Student: The target is a TIGR02646 family protein from Myxococcota: MIHVAPQPEPADFDARVRQKGQEDLQGTDELRPHWRHCSLQLWAAYRGVCAYSCLYIPRGTGALTVDHLLPKSKQRALAYEWSNYRLACSRMNARKNAFEDVLDPFEVQDGWFALDLSTLQVTPGAGLPAQVQQRVQDTIDRLDLNDDEFITARTAYYDSYRDGDLAFRHLRKHFPFLAKELVRQGLVQP

The starting binder is a nanobody, numbered sequentially: QVQLQESGGGLVQPGGSLRLSCAASGFLLNLYSIYWVRQAPEKGLEWVSVIRSGGRITYYADSVKGRFTVSRDNAKNTLYLQMNSLKPEDAAQYYCAKQDGGRDSDDYGVRGQGTQVTVSS

Predicted starting complex, target first:
């Protein structure tokens, strides 16, 4: 994971999502998924990159979702708030679920997560305070960031880059965590 | 050991103000979302506010918006709830809470003993 800069609320968000959710918030009934009306705006705002895996989510074949950082099952009042939304692929959203031990991508700092270029595993960064390191490790464990599927996906990007099949500019757009790690590890100039 | 200790409660007149404190030990407040919740007699826990990790984003229940403000002092590892324009319906035991990370945590996970706010003439 890398820092994700918060993006401004869309001008039509109030009409598209918030106002539609007001009736649901007044009752005790199950919340209707009005947040889905902004899913493509969220995708565009964050350039299609999953906030948790840092991998590009293709619109045609990807499974893009709206993740509630503070879970709607625990914080019903926040279900229709843009600032509580993160772009996530369906797998990351399903693993996060209602758990709150996942770091907020908006609050992650440079150097908290590192990528081991020999194994393509995500690790805590070097020299972190012990409490920060524990939060990073909890996030890695909760989201299973080092499962075989994600290691395979990261490896494919890295191998295609090293083979000359992908430009560094393509990595900055589609796997920005790898792009930043290549710079930090001295393999690419800033 | 992870601990939270609330303080600053008391008796206040309607329209008055109080500032609650939540002192944390054994963990860094800035790394977690921290909740203020309250419990009135014969009621369940009611969510009051949340301050997100990093402290940039806060949310409030509709019943307290514009009257209550959450702030954080990272150097003291302490959270504050400034309560203005207090109403009789704000009378409750107030808790700060840190989720223990589990999805099925009861009563917002780790919280202190609370501090009593009483609003009466």
């Amino acid at each position: 994971m890398i820092h994700v800069a918060p993006q401004p609320e869309p001008a039509d968000f109030d009409a598209r999502v918030r106002q539609k959710g007001q009736e649901d918030l007044q009752g005790t009934d199950e919340l209707r998924p009005h947040w889905r009306h902004c899913s493509l705006q969220l995708w565009a705002a964050y350039r299609g990159v999953c906030a948790y895996s840092c991998l590009y989510i293709p619109r045609g074949t990807g499974a893009l979702t709206v993740d509630h950082l503070l879970p709607k099952s625990k914080q019903r009042a926040l279900a229709y708030e843009w600032s509580n939304y993160r772009l996530a692929c369906s797998r990351m959203n399903a693993r996060k679920n209602a758990f709150e031990d996942v770091l907020d991508p908006f609050e992650v700092q440079d150097g908290w997560f590192a990528l081991d270029l020999s194994t393509l595993q995500v690790t805590p960064g070097a020299g972190l305070p012990a409490q920060v390191q524990q939060r990073v490790q909890d996030t890695i464990d909760r989201l299973d960031l080092n499962d075989d599927e994600f290691i395979t996906a990261r490896t494919a990007y890295y191998d295609s880059y090293r083979d000359g099949d992908l430009a560094f500019r393509h990595l900055r757009k589609h796997f920005p965590f790898l792009a930043k790690e290549l710079v930090r590890q001295g393999l690419v100039q800033p | 050991q992870v601990q939270l200790q609330e303080s600053g409660g008391g008796l206040v007149q309607p329209g008055g103000s109080l500032r609650l404190s939540c002192a944390a030990s054994g963990f860094l407040l800035n790394l977690y979302s921290i909740y203020w919740v309250r419990q009135a007699p014969e009621k369940g826990l009611e969510w009051v506010s949340v301050i997100r990790s990093g402290g940039r984003i806060t949310y409030y229940a509709d019943s307290v918006k514009g009257r209550f403000t959450v702030s954080r002092d990272n150097a003291k590892n302490t959270l504050y709830l400034q309560m203005n324009s207090l109403k009789p319906e704000d009378a409750a035991q107030y808790y700060c809470a840190k989720q223990d990370g589990g999805r099925d945590s009861d009563d917002y996970g780790v919280r202190g003993q609370g501090t009593q706010v009483t609003v009466s003439s």

Every structure and binding outcome here comes from computation rather than experiment.

How would S105W change the interaction with the target? The binder's Ser105 is in CDR3, with unknown contacts because the starting design has no reliable pose.

Tutor: It is predicted to weaken it. The variant cannot be placed reliably either, so the comparison is tentative, and no contact explains the cost of the bulky ring.

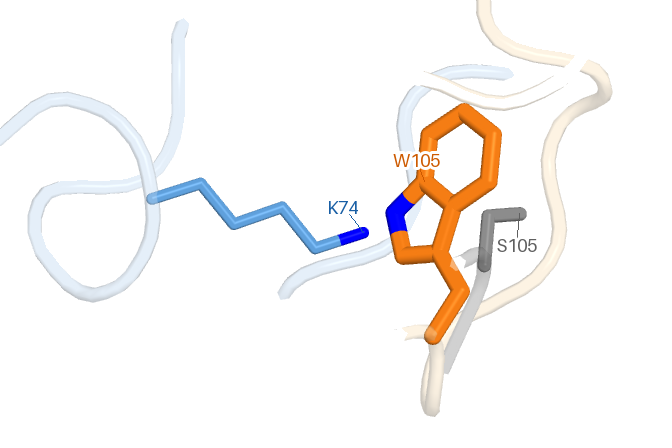
S105W is shown near target Lys74, with the old side chain gray, the new one orange and target residues blue. The close-ups each come from a single predicted structure, whose polar contacts are dashed; the text goes by what most predictions agree on, which may be fewer bonds.

Student: I'm deciding whether to order Y35S+R56K+Y59E, which alters Tyr35 in CDR1 and Arg56 and Tyr59 in CDR2, all without known partners. Is it predicted to bind better or worse than the start?

Tutor: Worse; predicted binding drops. Two aromatic rings disappear, but with the pose still uncertain, no single change can be blamed.

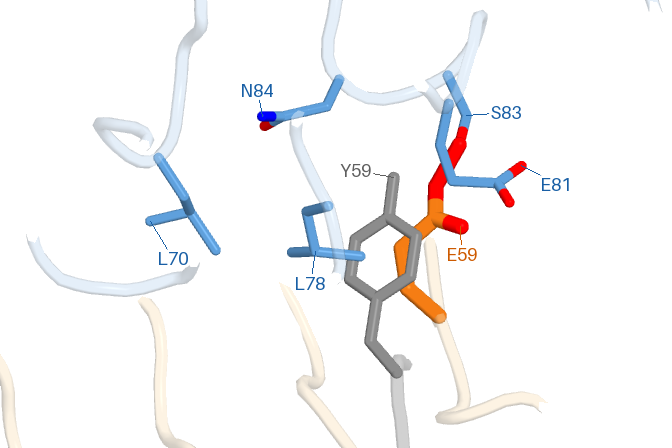
Y59E is shown with target Leu70, Leu78, Glu81, Ser83 and Asn84.

Student: I only have budget for variants that improve predicted binding. Does R103E qualify? It reverses the charge of CDR3's Arg103, whose contacts are also unknown.

Tutor: It doesn't; computed binding goes down. A more acidic CDR3 may be unwelcome, though there is no trustworthy pose to support that inference.

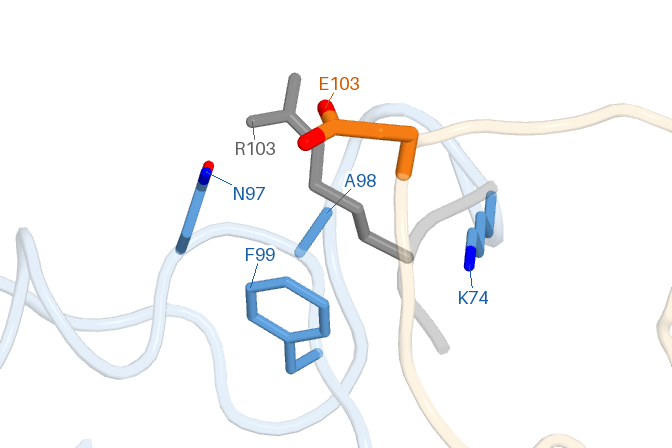
R103E is shown with target Lys74, Asn97, Ala98 and Phe99.

Student: Imagine a version differing only by F27Y+R56H+Y108H, one change in each CDR, at positions with no established contacts. How would its modelled affinity compare?

Tutor: Lower predicted affinity than the start. Its placement remains unresolved, leaving no structural explanation.

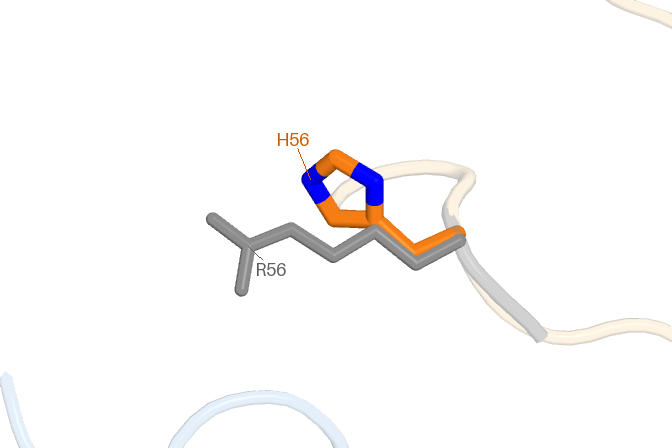
R56H is shown with the old binder laid onto the new pose.

Student: Which direction does computed binding move with Y32Q+Y35S? Neither of these CDR1 tyrosines has an identifiable partner.

Tutor: Downward, in the prediction, again without a dependable pose. Both variants containing Y35S fare worse, but neither isolates it. The starting design remains the incumbent, our best so far.

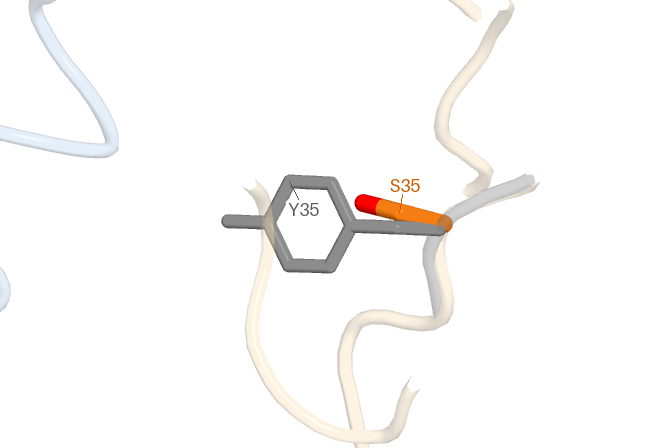
Y35S is shown with the old binder laid onto the new pose.

Student: How would D104S change the interaction? It removes the charge of the binder's Asp104 in CDR3, whose contacts are unknown.

Tutor: It is predicted to strengthen it, and this variant becomes the incumbent. The binder now has a credible pose, although Ser104 makes no lasting contact with the target. Shedding a negative charge or altering the loop's shape may help indirectly.

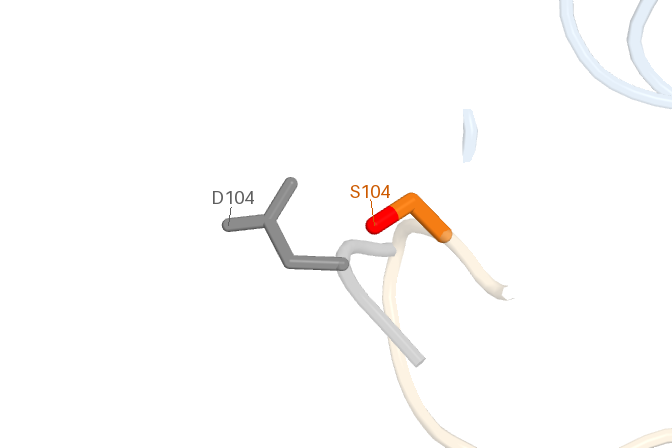
D104S is shown in close-up.

Student: With D104S kept, is L29I+Y59N expected to bind better or worse? CDR1's Leu29 has no consistent partner. CDR2's Tyr59 rests against target Leu70, Leu78, Glu81 and Ser83, and hydrogen-bonds to Ser83 and the backbones of Ser83 and Asn84.

Tutor: Worse; modelled binding drops, and the pose becomes uncertain. Losing the well-connected tyrosine is the likelier cause, though this pair cannot establish that.

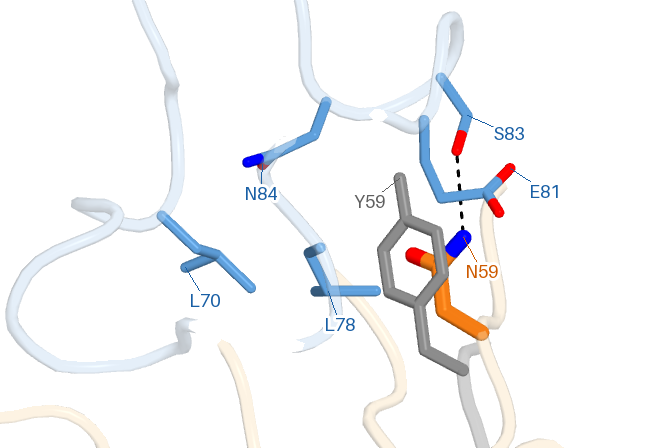
Y59N is shown with target Leu70, Leu78, Glu81, Ser83 and Asn84.

Student: Does Y59V earn a place in my budget? It trades that same tyrosine, with its packing and hydrogen bonds, for a small hydrophobic residue.

Tutor: It doesn't; predicted binding goes down, and no convincing pose remains. Valine has neither the ring's reach nor its hydroxyl, so hydrophobic character alone seems insufficient here.

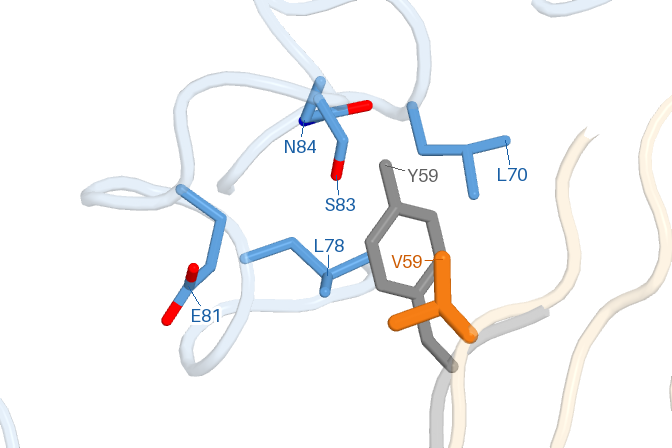
Y59V is shown with target Leu70, Leu78, Glu81, Ser83 and Asn84.

Student: Imagine Y59N alone, putting a short amide where the tyrosine reaches target Ser83 and Asn84. How would its computed affinity compare?

Tutor: Lower predicted affinity than the incumbent. The pose becomes unreliable even without L29I, suggesting that this version of the binder depends on contacts that asparagine cannot reproduce.

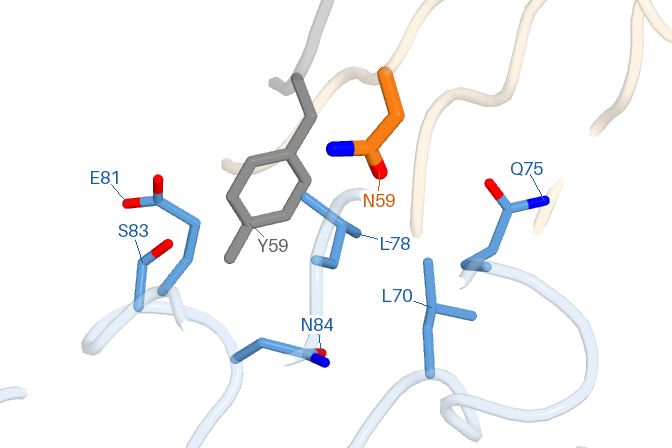
Y59N is shown with target Leu70, Gln75, Leu78, Glu81, Ser83 and Asn84.

Student: Which direction does modelled binding move with S33N+R52S? CDR1's Ser33 grazes target Leu70. CDR2's Arg52 lies against target Leu69 and Leu70 and forms a salt bridge with the target's Asp104, but sits near its positively charged Arg86.

Tutor: Sharply upward, in the prediction, so both changes join D104S in the incumbent. Asn33 packs against target Leu70 and hydrogen-bonds to Glu100, while Ser52 only brushes target Leu69. Elsewhere, binder Leu31 gains contact with target Trp112, and binder Arg56 with target Pro6 and Phe106. The binder gives up Leu28's backbone hydrogen bond to target Gln131, Tyr35's packing against target Gln75 and Trp47's against target Ala77.

Removing the long arginine may relieve charge repulsion and let the binder settle differently, outweighing the lost salt bridge, while asparagine reaches farther than serine. Neither change can take the credit alone.

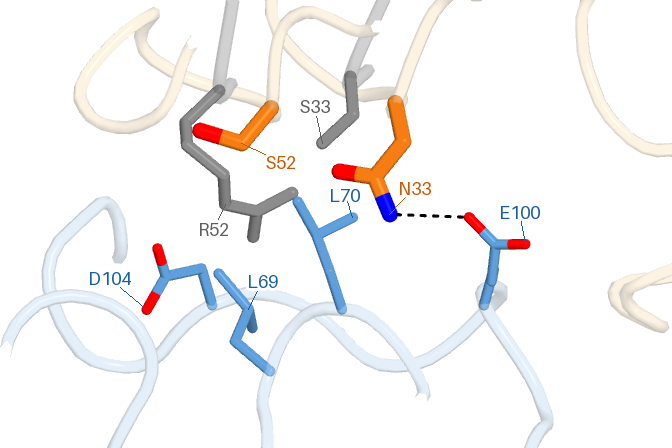
S33N+R52S is shown with target Leu69, Leu70, Glu100 and Asp104.

Student: How would L31D+V50N change the interaction? CDR1's Leu31 nestles among target Trp112, Gln131, Val132 and Arg135, with its backbone hydrogen-bonded to Arg135. CDR2's Val50 contacts target Leu70.

Tutor: It is predicted to weaken it greatly, and the binder can no longer be placed with confidence. Putting a charge and an amide against largely nonpolar surfaces probably sacrifices packing and leaves polar groups poorly compensated for lost water. Their separate costs are unknown.

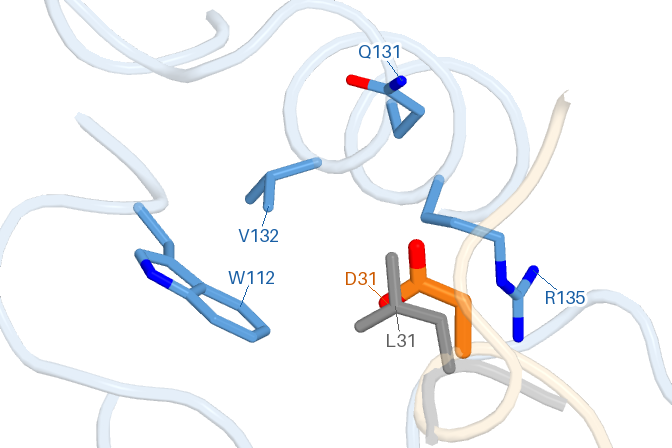
L31D is shown with target Trp112, Gln131, Val132 and Arg135, with the variant laid onto the earlier design's pose.

Student: I'm considering ordering R56K. CDR2's Arg56 lies along target Pro6, Phe106 and Glu107, forming a salt bridge with the glutamate. Is lysine expected to do better or worse?

Tutor: Far worse; predicted binding drops steeply. Lys56 only skims target Glu107, losing the salt bridge and the packing. Binder Leu28 regains its backbone hydrogen bond to target Gln131, but that does not compensate. Positive charge alone seems inadequate: arginine's broad, flat guanidinium group can pack and pair with a carboxylate at once.

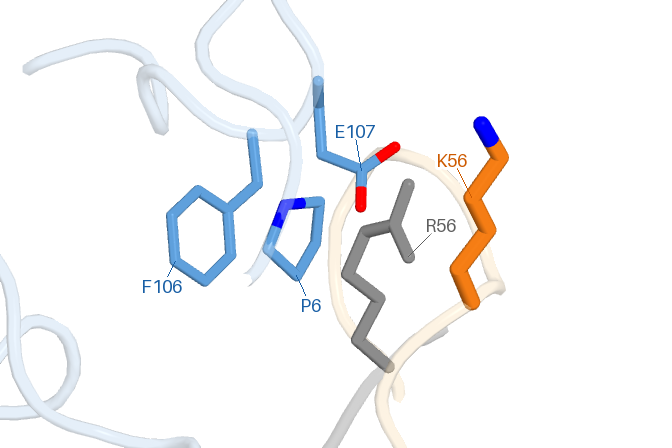
R56K is shown with target Pro6, Phe106 and Glu107.

Student: Does Y59N qualify for my budget on the present incumbent? Binder Tyr59 now rests against target Ala77 and Leu78.

Tutor: It qualifies; computed binding goes up, and the change is kept. Asn59 retains contact with target Leu78 and hydrogen-bonds to Gln75, although binder Ser104 loses its packing against target Lys74.

The same change is unfavorable before S33N+R52S. With that pair in place, the tyrosine no longer hydrogen-bonds to target Ser83 and Asn84, so replacing it probably costs less, and the shorter amide finds a partner of its own.

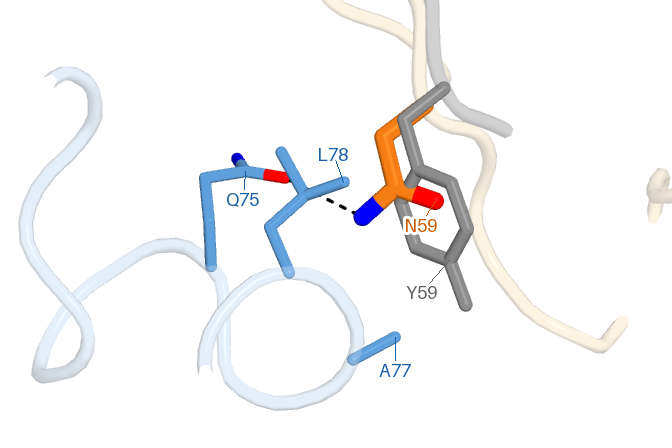
Y59N is shown with target Gln75, Ala77 and Leu78.

Student: Imagine the incumbent with only D100E added. CDR3's Asp100 has no persistent target contact. How would its modelled affinity compare?

Tutor: Comparable predicted affinity, roughly unchanged. The glutamate also finds no regular partner, and preserving the charge probably disturbs little. The incumbent keeps Asp100.

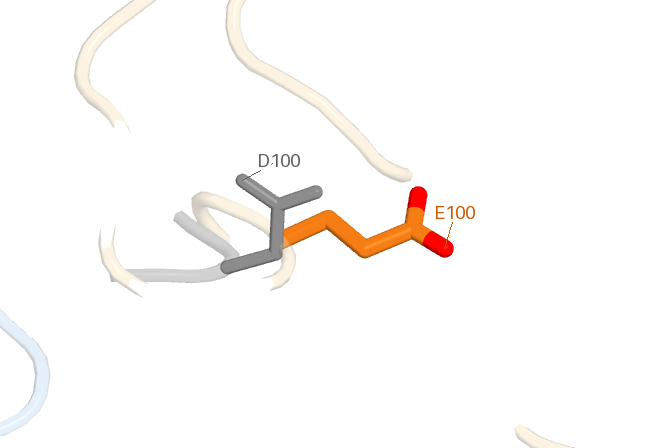
D100E is shown in close-up.

Student: Which direction does computed binding move with N30G+I34M+D106G? Asn30 and Ile34 are in CDR1 and Asp106 is in CDR3, and none consistently touches the target.

Tutor: Upward, by prediction, and all three carry forward. The new residues make no stable target contacts either, and binder Tyr35 loses packing against target Glu100, so the contacts don't explain the gain. Altered loop flexibility, internal packing or charge could contribute.

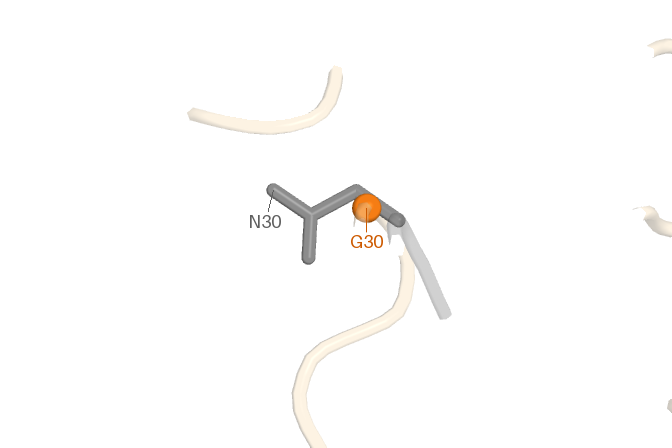
N30G is shown in close-up.

Student: How would G54V change the interaction? CDR2's Gly54 makes only glancing contact with target Glu107.

Tutor: It is expected to weaken it severely. Val54 presses against target Glu107, but added contact need not be favorable. A branched, nonpolar side chain may crowd the salt-bridge partner of binder Arg56, or strain a turn that needs glycine's backbone freedom.

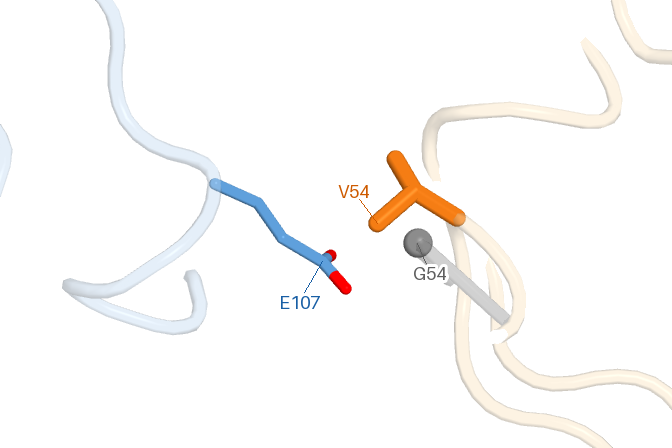
G54V is shown with target Glu107.

Student: Which design comes out best overall?

Tutor: The incumbent carrying N30G+S33N+I34M+R52S+Y59N+D104S+D106G, which has a confidently modelled interface and far better predicted binding than the start. Its sequence is: QVQLQESGGGLVQPGGSLRLSCAASGFLLGLYNMYWVRQAPEKGLEWVSVISSGGRITNYADSVKGRFTVSRDNAKNTLYLQMNSLKPEDAAQYYCAKQDGGRSSGDYGVRGQGTQVTVSS

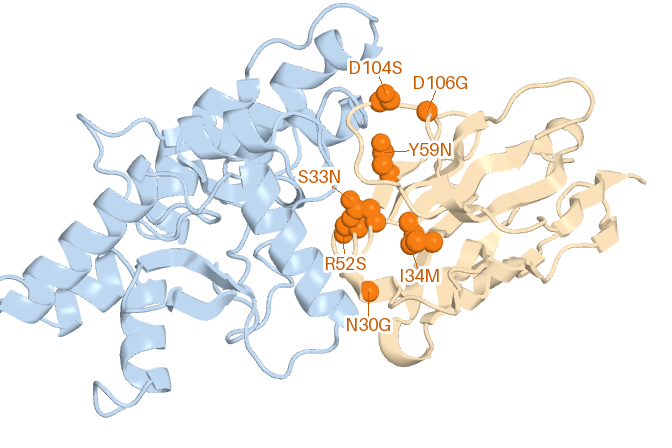
The whole final complex is shown with the target pale blue, the binder pale orange and side chains that differ from the start as orange spheres.

Student: What does this target want from a binder?

Tutor: The predictions favor a hydrophobic Leu31 against target Trp112 and Val132, and arginine specifically at binder position 56, spanning target Pro6, Phe106 and Glu107. Around target Leu69, Leu70 and Leu78, the binder's Val50 and Ile57 supply nonpolar packing. Binder Asn33, hydrogen-bonded to target Glu100, is favored together with a small Ser52. With that pair, position 59 prefers asparagine, bonded to target Gln75, whereas without it tyrosine does better.

CDR3 adds backbone hydrogen bonds from Gly101 to target Glu100 and from Gly102 to target Lys74, while its Arg103 lies against target Ala98 and Phe99. The trend is toward fewer acidic residues in that loop, though only D104S isolates the benefit of removing one.

The predictions argue against making binder positions 31 and 50 polar together, substituting lysine at 56, or putting valine in place of Gly54. More tentatively, they disfavor glutamate at 103 and tryptophan at 105.